# Binding an open sheet on a cupin domain

This site on a cupin type-1 domain-containing protein is largely the face of a β-sheet, where aromatic and aliphatic side chains lie next to polar groups and a strand edge offers backbone hydrogen bonds. A binder must cover the greasy surface while satisfying any polar atoms it takes out of water. All structures and binding changes here come from a computational model's assessment of predicted interfaces, not from measurement.

Target sequence: MFSAALVTVQPGAMRELHWHTTSDEWNFFLQGSARMTIFKAPSSSRTFDYTAGDVGYIEAAECHYIENTGTEDVIFLEVLQAPKFSDISVSQWLALTPRQVVKDTLHLPDSVLDKLPRDKTLIKPGNKNMTAIADGAGESSTAAAGAGKA

Starting binder sequence: SREELEELLAREIRRALRRMFRKYGVRDVEIVVRVKMNPDGTFDLEILVDDEPMEEFMARVKARYQ

The two are predicted to dock like this:
């Protein structure tokens, strides 16, 4: 039994870095051009491009994001092998961790860390507009790319 | 309508899975997709591959290709 939601990502936007603790995730891409990088233990990442008809597959606990790389809305069905949606965003994880631990881990100044959102902005799936953090356009994601997954 | 969206999603998921399976050499499987829209706009899905739940099918595939 899977639970699913339709997600829309506008041009120039992305579904932020996050992961799901106990469930694998399937993404059925329906419209638009998207890019996803999946971080896989112990220390590798792979970047994939998707268009309508493509399938994304993410194992439980693997951190990822989905960004719109085109000029039309990206629409995909996000499917979790779980009875309900939950995720942990990287920004909330860091914001809710004691500040000194985050500083010791990242070596970033307080002025940067103070900007992390402390409350999770839940992006609700469906036909409603999704709030996404737009990261500047460009090819900033790099991976030890594997071809042709999922 | 709700029924139209459910059928569209079921059809698109089945098509996408069939294409993916062909890429990995899995042919001649029967794929059944059932979609039910919940009152809150999310969906419940059931996916079977040759009468086996998709999650069990994928667990075997992952074990074979690790």
């Amino acid at each position: 039994m899977f639970s699913a939601a339709l997600v829309t990502v506008q041009p120039g936007a992305m579904r932020e870095l996050h992961w799901h603790t106990t469930s694998d995730e399937w993404n059925f891409f329906l419209q638009g051009s998207a890019r996803m990088t999946i971080f896989k233990a112990p220390s590798s990442s792979r970047t994939f491009d998707y268009t309508a008809g493509d399938v994304g597959y993410i194992e439980a606990a693997e951190c990822h994001y989905i960004e719109n790389t085109g000029t039309e809305d990206v629409i995909f069905l996000e499917v979790l092998q779980a009875p309900k949606f939950s995720d942990i965003s990287v920004s909330q994880w860091l914001a809710l961790t004691p500040r000194q631990v985050v500083k010791d881990t990242l070596h970033l100044p307080d002025s940067v860390l103070d900007k992390l959102p402390r409350d999770k902005t839940l992006i609700k799936p469906g036909n409603k507009n999704m709030t996404a953090i737009a990261d500047g356009a460009g090819e900033s994601s790099t991976a030890a790319a594997g071809a042709g997954k999922a | 309508s709700r029924e139209e969206l459910e059928e569209l999603l079921a059809r698109e998921i089945r098509r996408a899975l069939r294409r993916m399976f062909r890429k990995y050499g899995v042919r001649d499987v029967e794929i059944v997709v059932r979609v039910k829209m919940n009152p809150d706009g999310t969906f419940d899905l059931e996916i079977l591959v040759d009468d086996e739940p998709m999650e069990e099918f994928m667990a075997r595939v992952k074990a074979r290709y690790q």

The 66-residue minibinder lays two helices against the sheet, while its second strand pairs with the target's N-terminal strand. Each mutant is built on the running best, initially the starting design.

## The helices across the sheet

It seems that K62R, placed in the running best, is unfavorable to predicted binding. The binder's K62, in the second helix, forms a salt bridge with target D24 and both hydrogen-bonds to and lies against target Y57. Arginine keeps only the packing, and binder E55 also loses its hydrogen bond to the backbone of target M1. The charge is conserved, so the broader guanidinium group presumably has the wrong geometry for these partners.

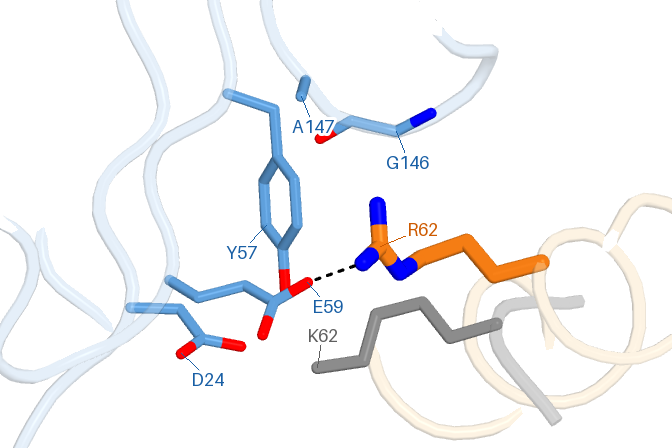
K62R near target D24 and Y57, with the old side chain in gray, the new one in orange and target residues in blue. Here and below, any dashes link polar atoms that lie close in one sampled model; the description keeps to bonds found in a majority of the models.

Taken alone, the A16Q mutant is predicted to bind far less tightly than the running best. This first-helix alanine just grazes target F28, G53 and V55, and with glutamine the model cannot place the binder reliably. A methyl group may be about all that fits comfortably here.

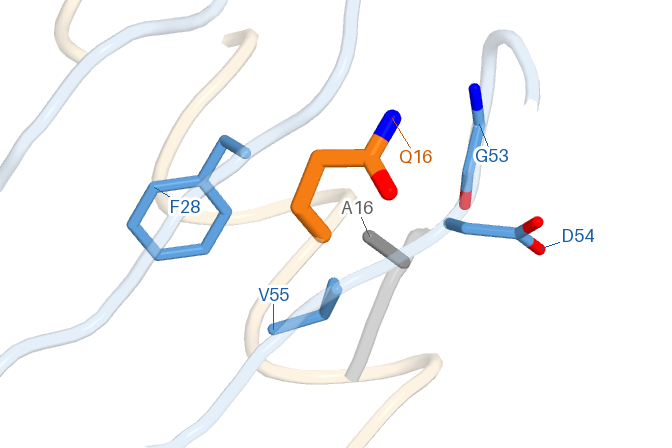
A16Q with target F28, G53, D54 and V55.

The R19L mutant, set against the running best, is a much weaker binder in the model. One turn further along the helix, R19 rests on target G53, hydrogen-bonds to its backbone and forms a salt bridge with target D54. Leucine can make neither polar interaction, which probably explains why no dependable binding mode emerges.

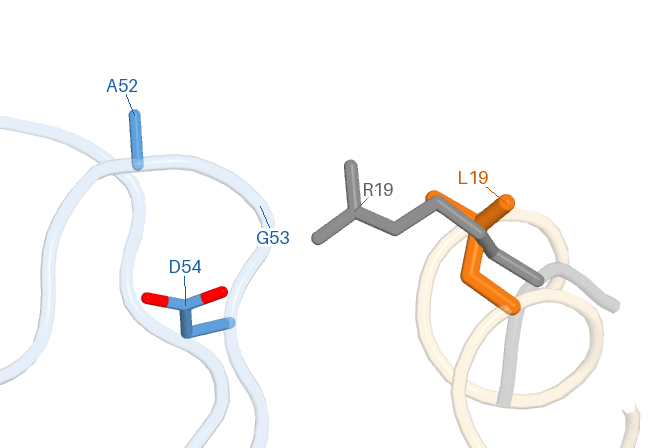
R19L beside target A52, G53 and D54.

Against the running best, A16L loses on predicted binding. Leucine presses on target F28 and G53 more fully than alanine does, but binder E12 loses its contact with target L30, and binder F43 its contact with target L6. Since both polar and nonpolar replacements fall short, I suspect size: extra bulk seems to unseat the neighbors.

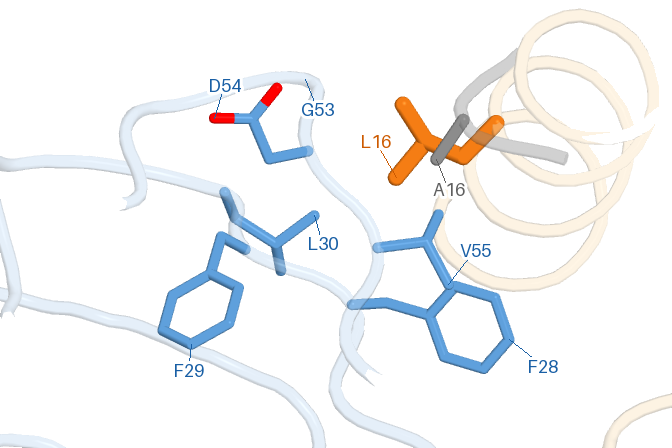
A16L with target F28, L30, G53 and V55.

## The paired strands

The L45Q mutant shows reduced predicted binding. The binder's L45 pairs its backbone with target F2 and sets its side chain against target A4 and V79. Glutamine could make the same backbone bond, yet the docking becomes uncertain, plausibly because its amide is poorly satisfied among nonpolar neighbors.

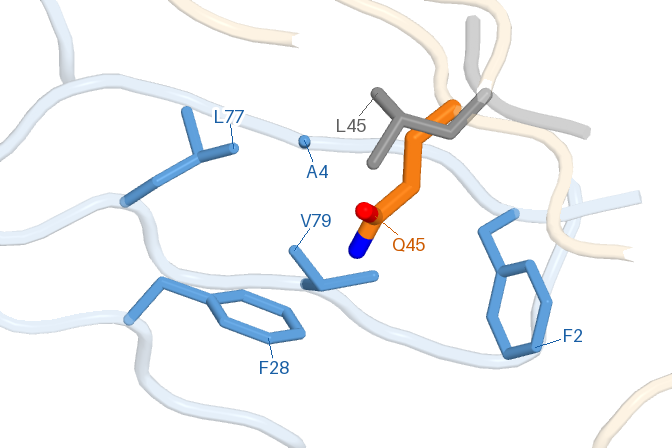
L45Q laid onto the earlier design's pose, near target F2, A4 and V79.

It seems that F43M is strongly unfavorable to computed binding. F43, on the same binder strand, makes a backbone hydrogen bond with target A4, and its ring covers target A4, L6 and L77. With methionine the model finds no convincing arrangement. The side chain is still hydrophobic, so the loss likely concerns the ring's breadth and rigidity.

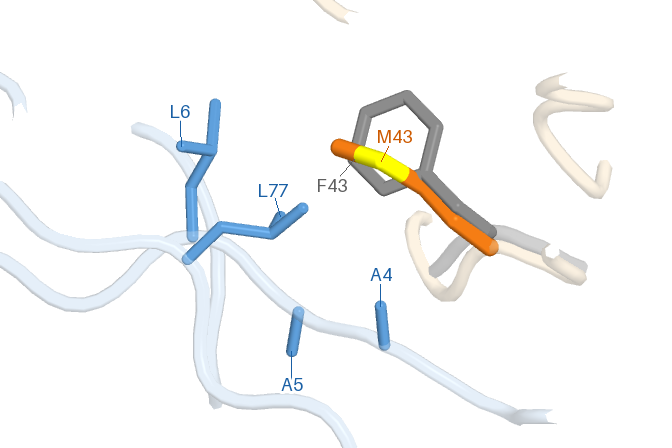
F43M laid onto the earlier design's pose, near target A4, L6 and L77.

On its own, T42Y is expected to bind less tightly than the running best. The binder's threonine only brushes target A4, A5 and F85, whereas tyrosine settles against A5 and F85. Meanwhile binder L45 loses its contact with target A4, so the added surface may come at the expense of the strand's existing fit.

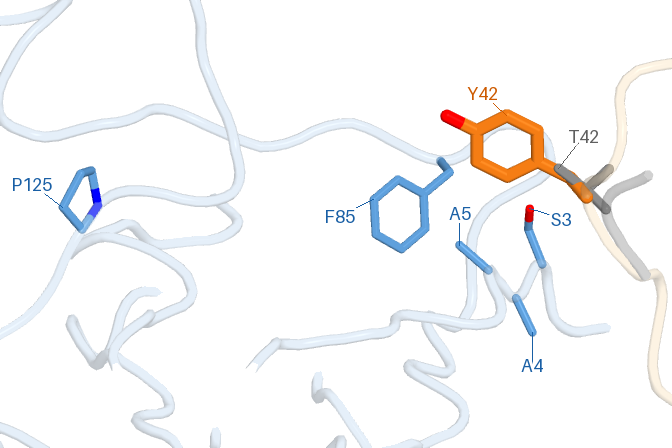
T42Y with target A4, A5 and F85.

## The two ends of the first helix

Set against the running best, K23R is a weaker binder in the prediction. The binder's K23, late in the helix, skims target A150 at the C-terminus. Arginine reaches toward target D54, G148, K149 and A150 but engages none firmly. These glancing contacts do not explain the decline.

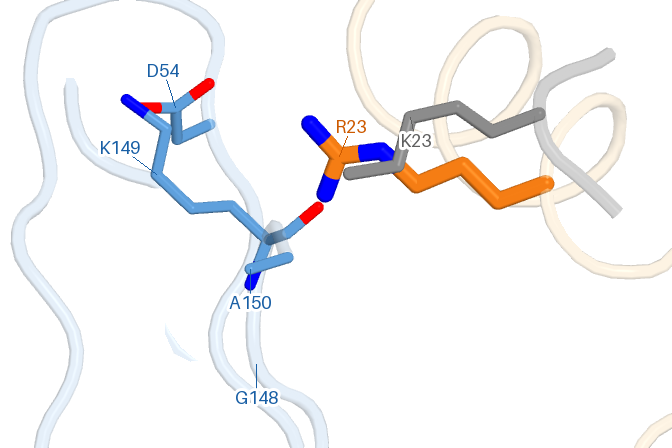
K23R near target D54, G148, K149 and A150.

Y24L also loses to the running best on modelled binding. The binder's tyrosine lies against target K149 and A150, while leucine makes no lasting contact with the target. The shorter side chain probably cannot offer this tail the surface that a ring does.

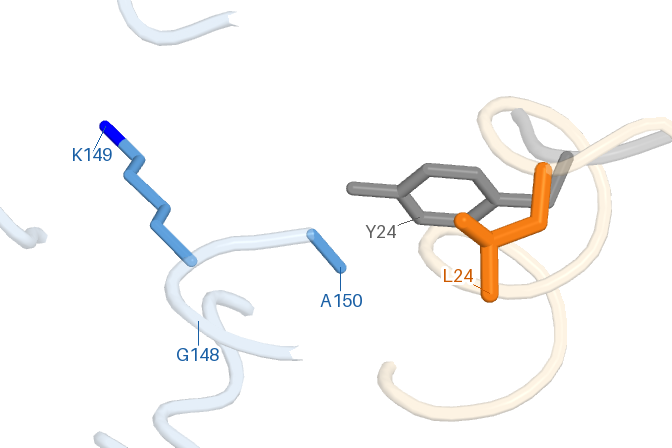
Y24L beside target G148, K149 and A150.

The L9M mutant shows sharply reduced predicted binding. Near the helix's other end, L9 makes only light contact with target L6, L30 and L77, yet methionine leaves the complex poorly defined. The contacts hardly account for so large an effect. Perhaps leucine's branched shape helps seat the helix at the edge of this hydrophobic patch.

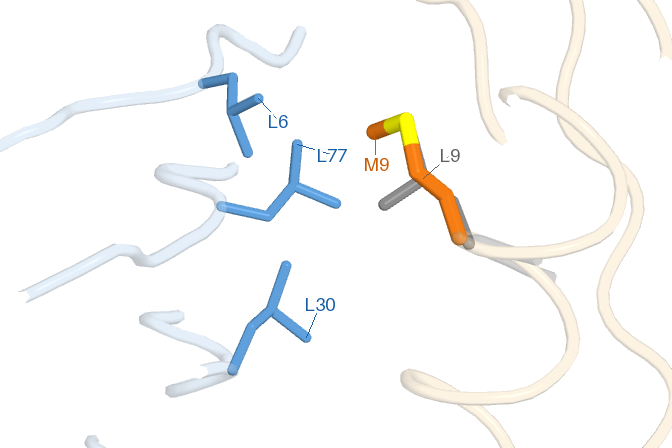
L9M with target L6, L30 and L77.

It seems that L8Y is strongly favorable to predicted binding, and this mutant becomes the running best. The binder's L8 has no persistent target contact, and tyrosine only just reaches target L30. The ring might shelter the rim of the patch or steady the helix, but so faint a contact leaves the size of the gain unexplained.

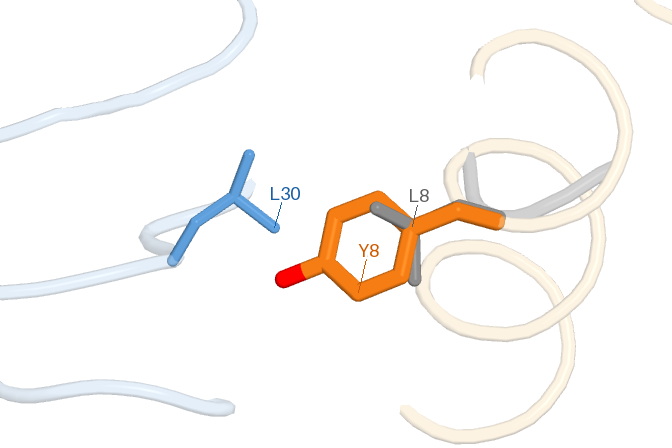
L8Y near target L30.

## The rim and the hydrophobic floor

Added to the running best, which now carries Y8, E55P is predicted to bind far less tightly. The binder's E55, in the second helix, hydrogen-bonds to the backbone of target M1 and leans on target F2 and Q81. Proline keeps the packing, and binder L45 even gains contact with F2, but the hydrogen bond disappears. Proline also lacks a backbone NH, so strain in the helix may contribute.

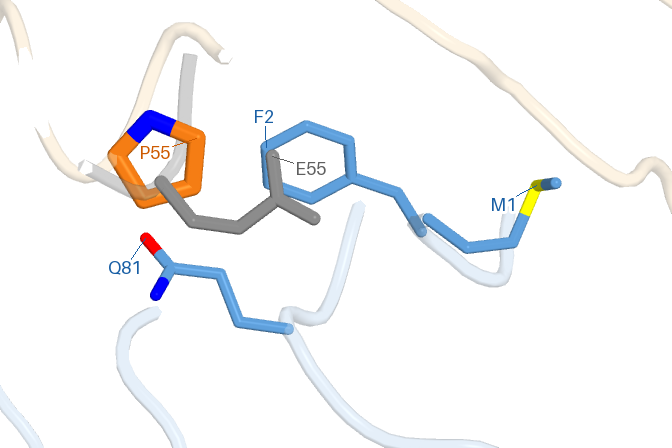
E55P with target M1, F2 and Q81.

The K23V mutant, compared with the running best, is a weaker binder in the model. The binder's lysine lightly touches target K149 and A150, and valine loses steady contact altogether. Valine is short and a poor helix former, but arginine is neither and also falls short, so the preference may be for lysine's particular reach and flexibility.

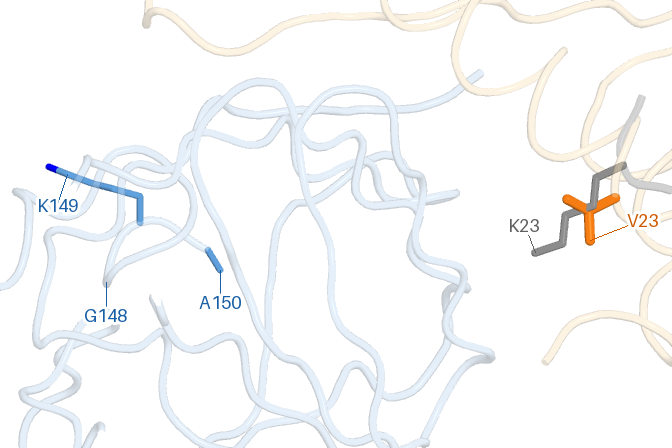
K23V near target G148, K149 and A150.

Against the running best, F43L loses heavily on computed binding. In place of the phenylalanine's backbone pairing and its coverage of target A4, L6 and L77, leucine yields no trustworthy docking. With methionine behaving similarly, I infer that this spot needs the large, flat ring, and that hydrophobicity alone is insufficient.

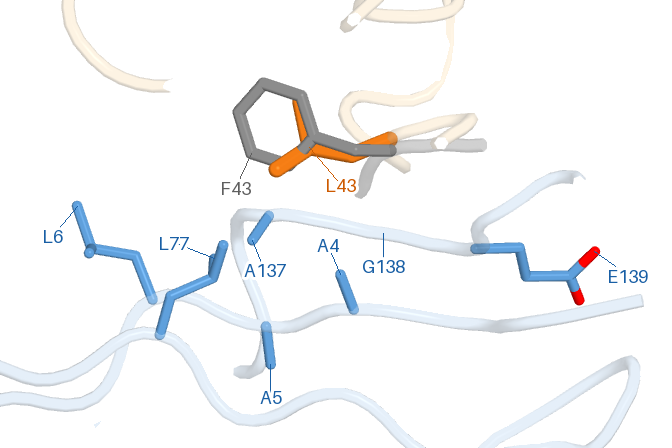
F43L with target A4, A5, L6 and L77.

The L9N mutant shows greatly reduced predicted binding. Asparagine puts a short polar group where the binder's leucine borders target L6, L30 and L77, and the binder's placement becomes unresolved. Polarity cannot be the whole story, given methionine's result; leucine's shape probably matters too.

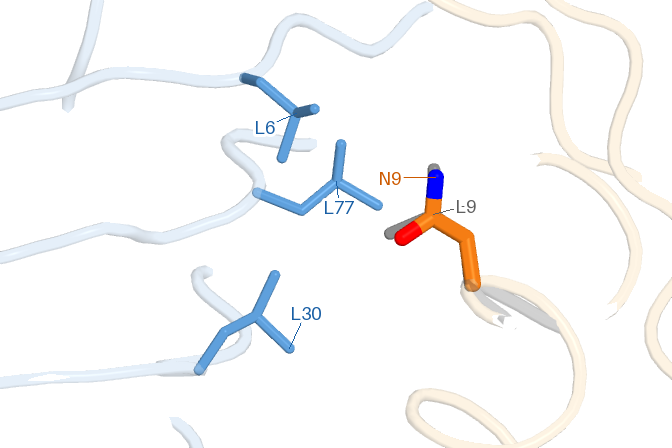
L9N laid onto the earlier design's pose, near target L6, L30 and L77.

## The target's aromatic residues

It seems that M54F is favorable to modelled binding, and it joins Y8 in the running best. The binder's second-helix methionine sits against target F2 and W26, and phenylalanine keeps both partners. A rigid ring plausibly fits these aromatics better. The gain comes even though binder I47 loses contact with F2 and binder E55 loses its hydrogen bond to target M1, which suggests that this bond is dispensable.

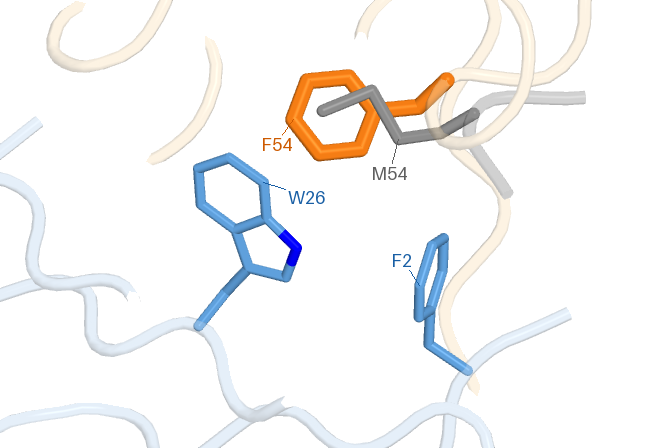
M54F with target F2 and W26.

Made in this new background, A16Q is expected to bind less tightly than the running best. The binder's alanine now sits firmly on target F28. Glutamine contacts F28 and target G53 and adds a hydrogen bond to the backbone of target F29. The penalty is milder than before, but the added contacts again seem not to repay the bulk.

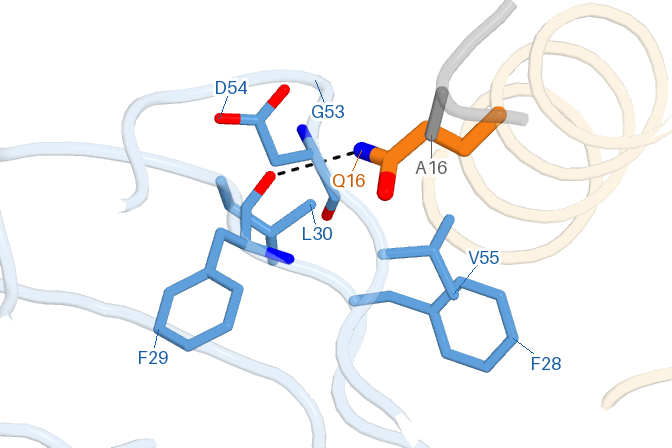
A16Q with target F28, F29 and G53.

## The interface as a whole

The best design overall carries L8Y and M54F, and is predicted to bind far better than the start, with a confidently modelled interface.

Final binder sequence: SREELEEYLAREIRRALRRMFRKYGVRDVEIVVRVKMNPDGTFDLEILVDDEPFEEFMARVKARYQ

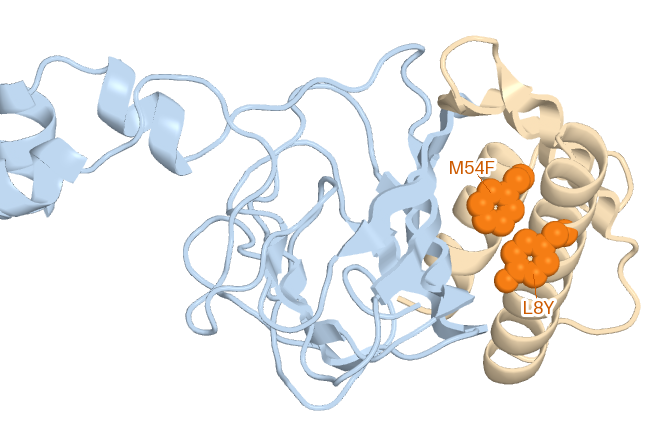
The final complex, with the target in pale blue, the binder in pale orange and the side chains that differ from the start as orange spheres.

The predictions favor a binder that pairs a strand with target F2 and A4 and covers the adjoining sheet with well-fitted hydrophobes. On that strand, they favor phenylalanine at binder position 43, over target L6 and L77, and leucine at 45, against target A4 and V79. On the helices, they favor phenylalanine at 54 against target F2 and W26, tyrosine at 8 and leucine at 9 near target L30, and a small alanine at 16 over target F28. Binder I13, L17, M20 and M58 complete the nonpolar cover, though none is varied here.

Around the rim, the model prefers binder R19 for the backbone of target G53, and K62 for target Y57; both hydrogen bonds persist in the final design, although the starting salt bridges do not. It also prefers binder K23 and Y24 at the target's tail, where K23 ends up hydrogen-bonded to the backbone of A150.

The predictions argue against added bulk at binder positions 16 and 42, polar residues at 9 and 45, and proline at 55. They also discourage assuming that a conservative swap is harmless, or that a side chain making more contacts must improve predicted binding.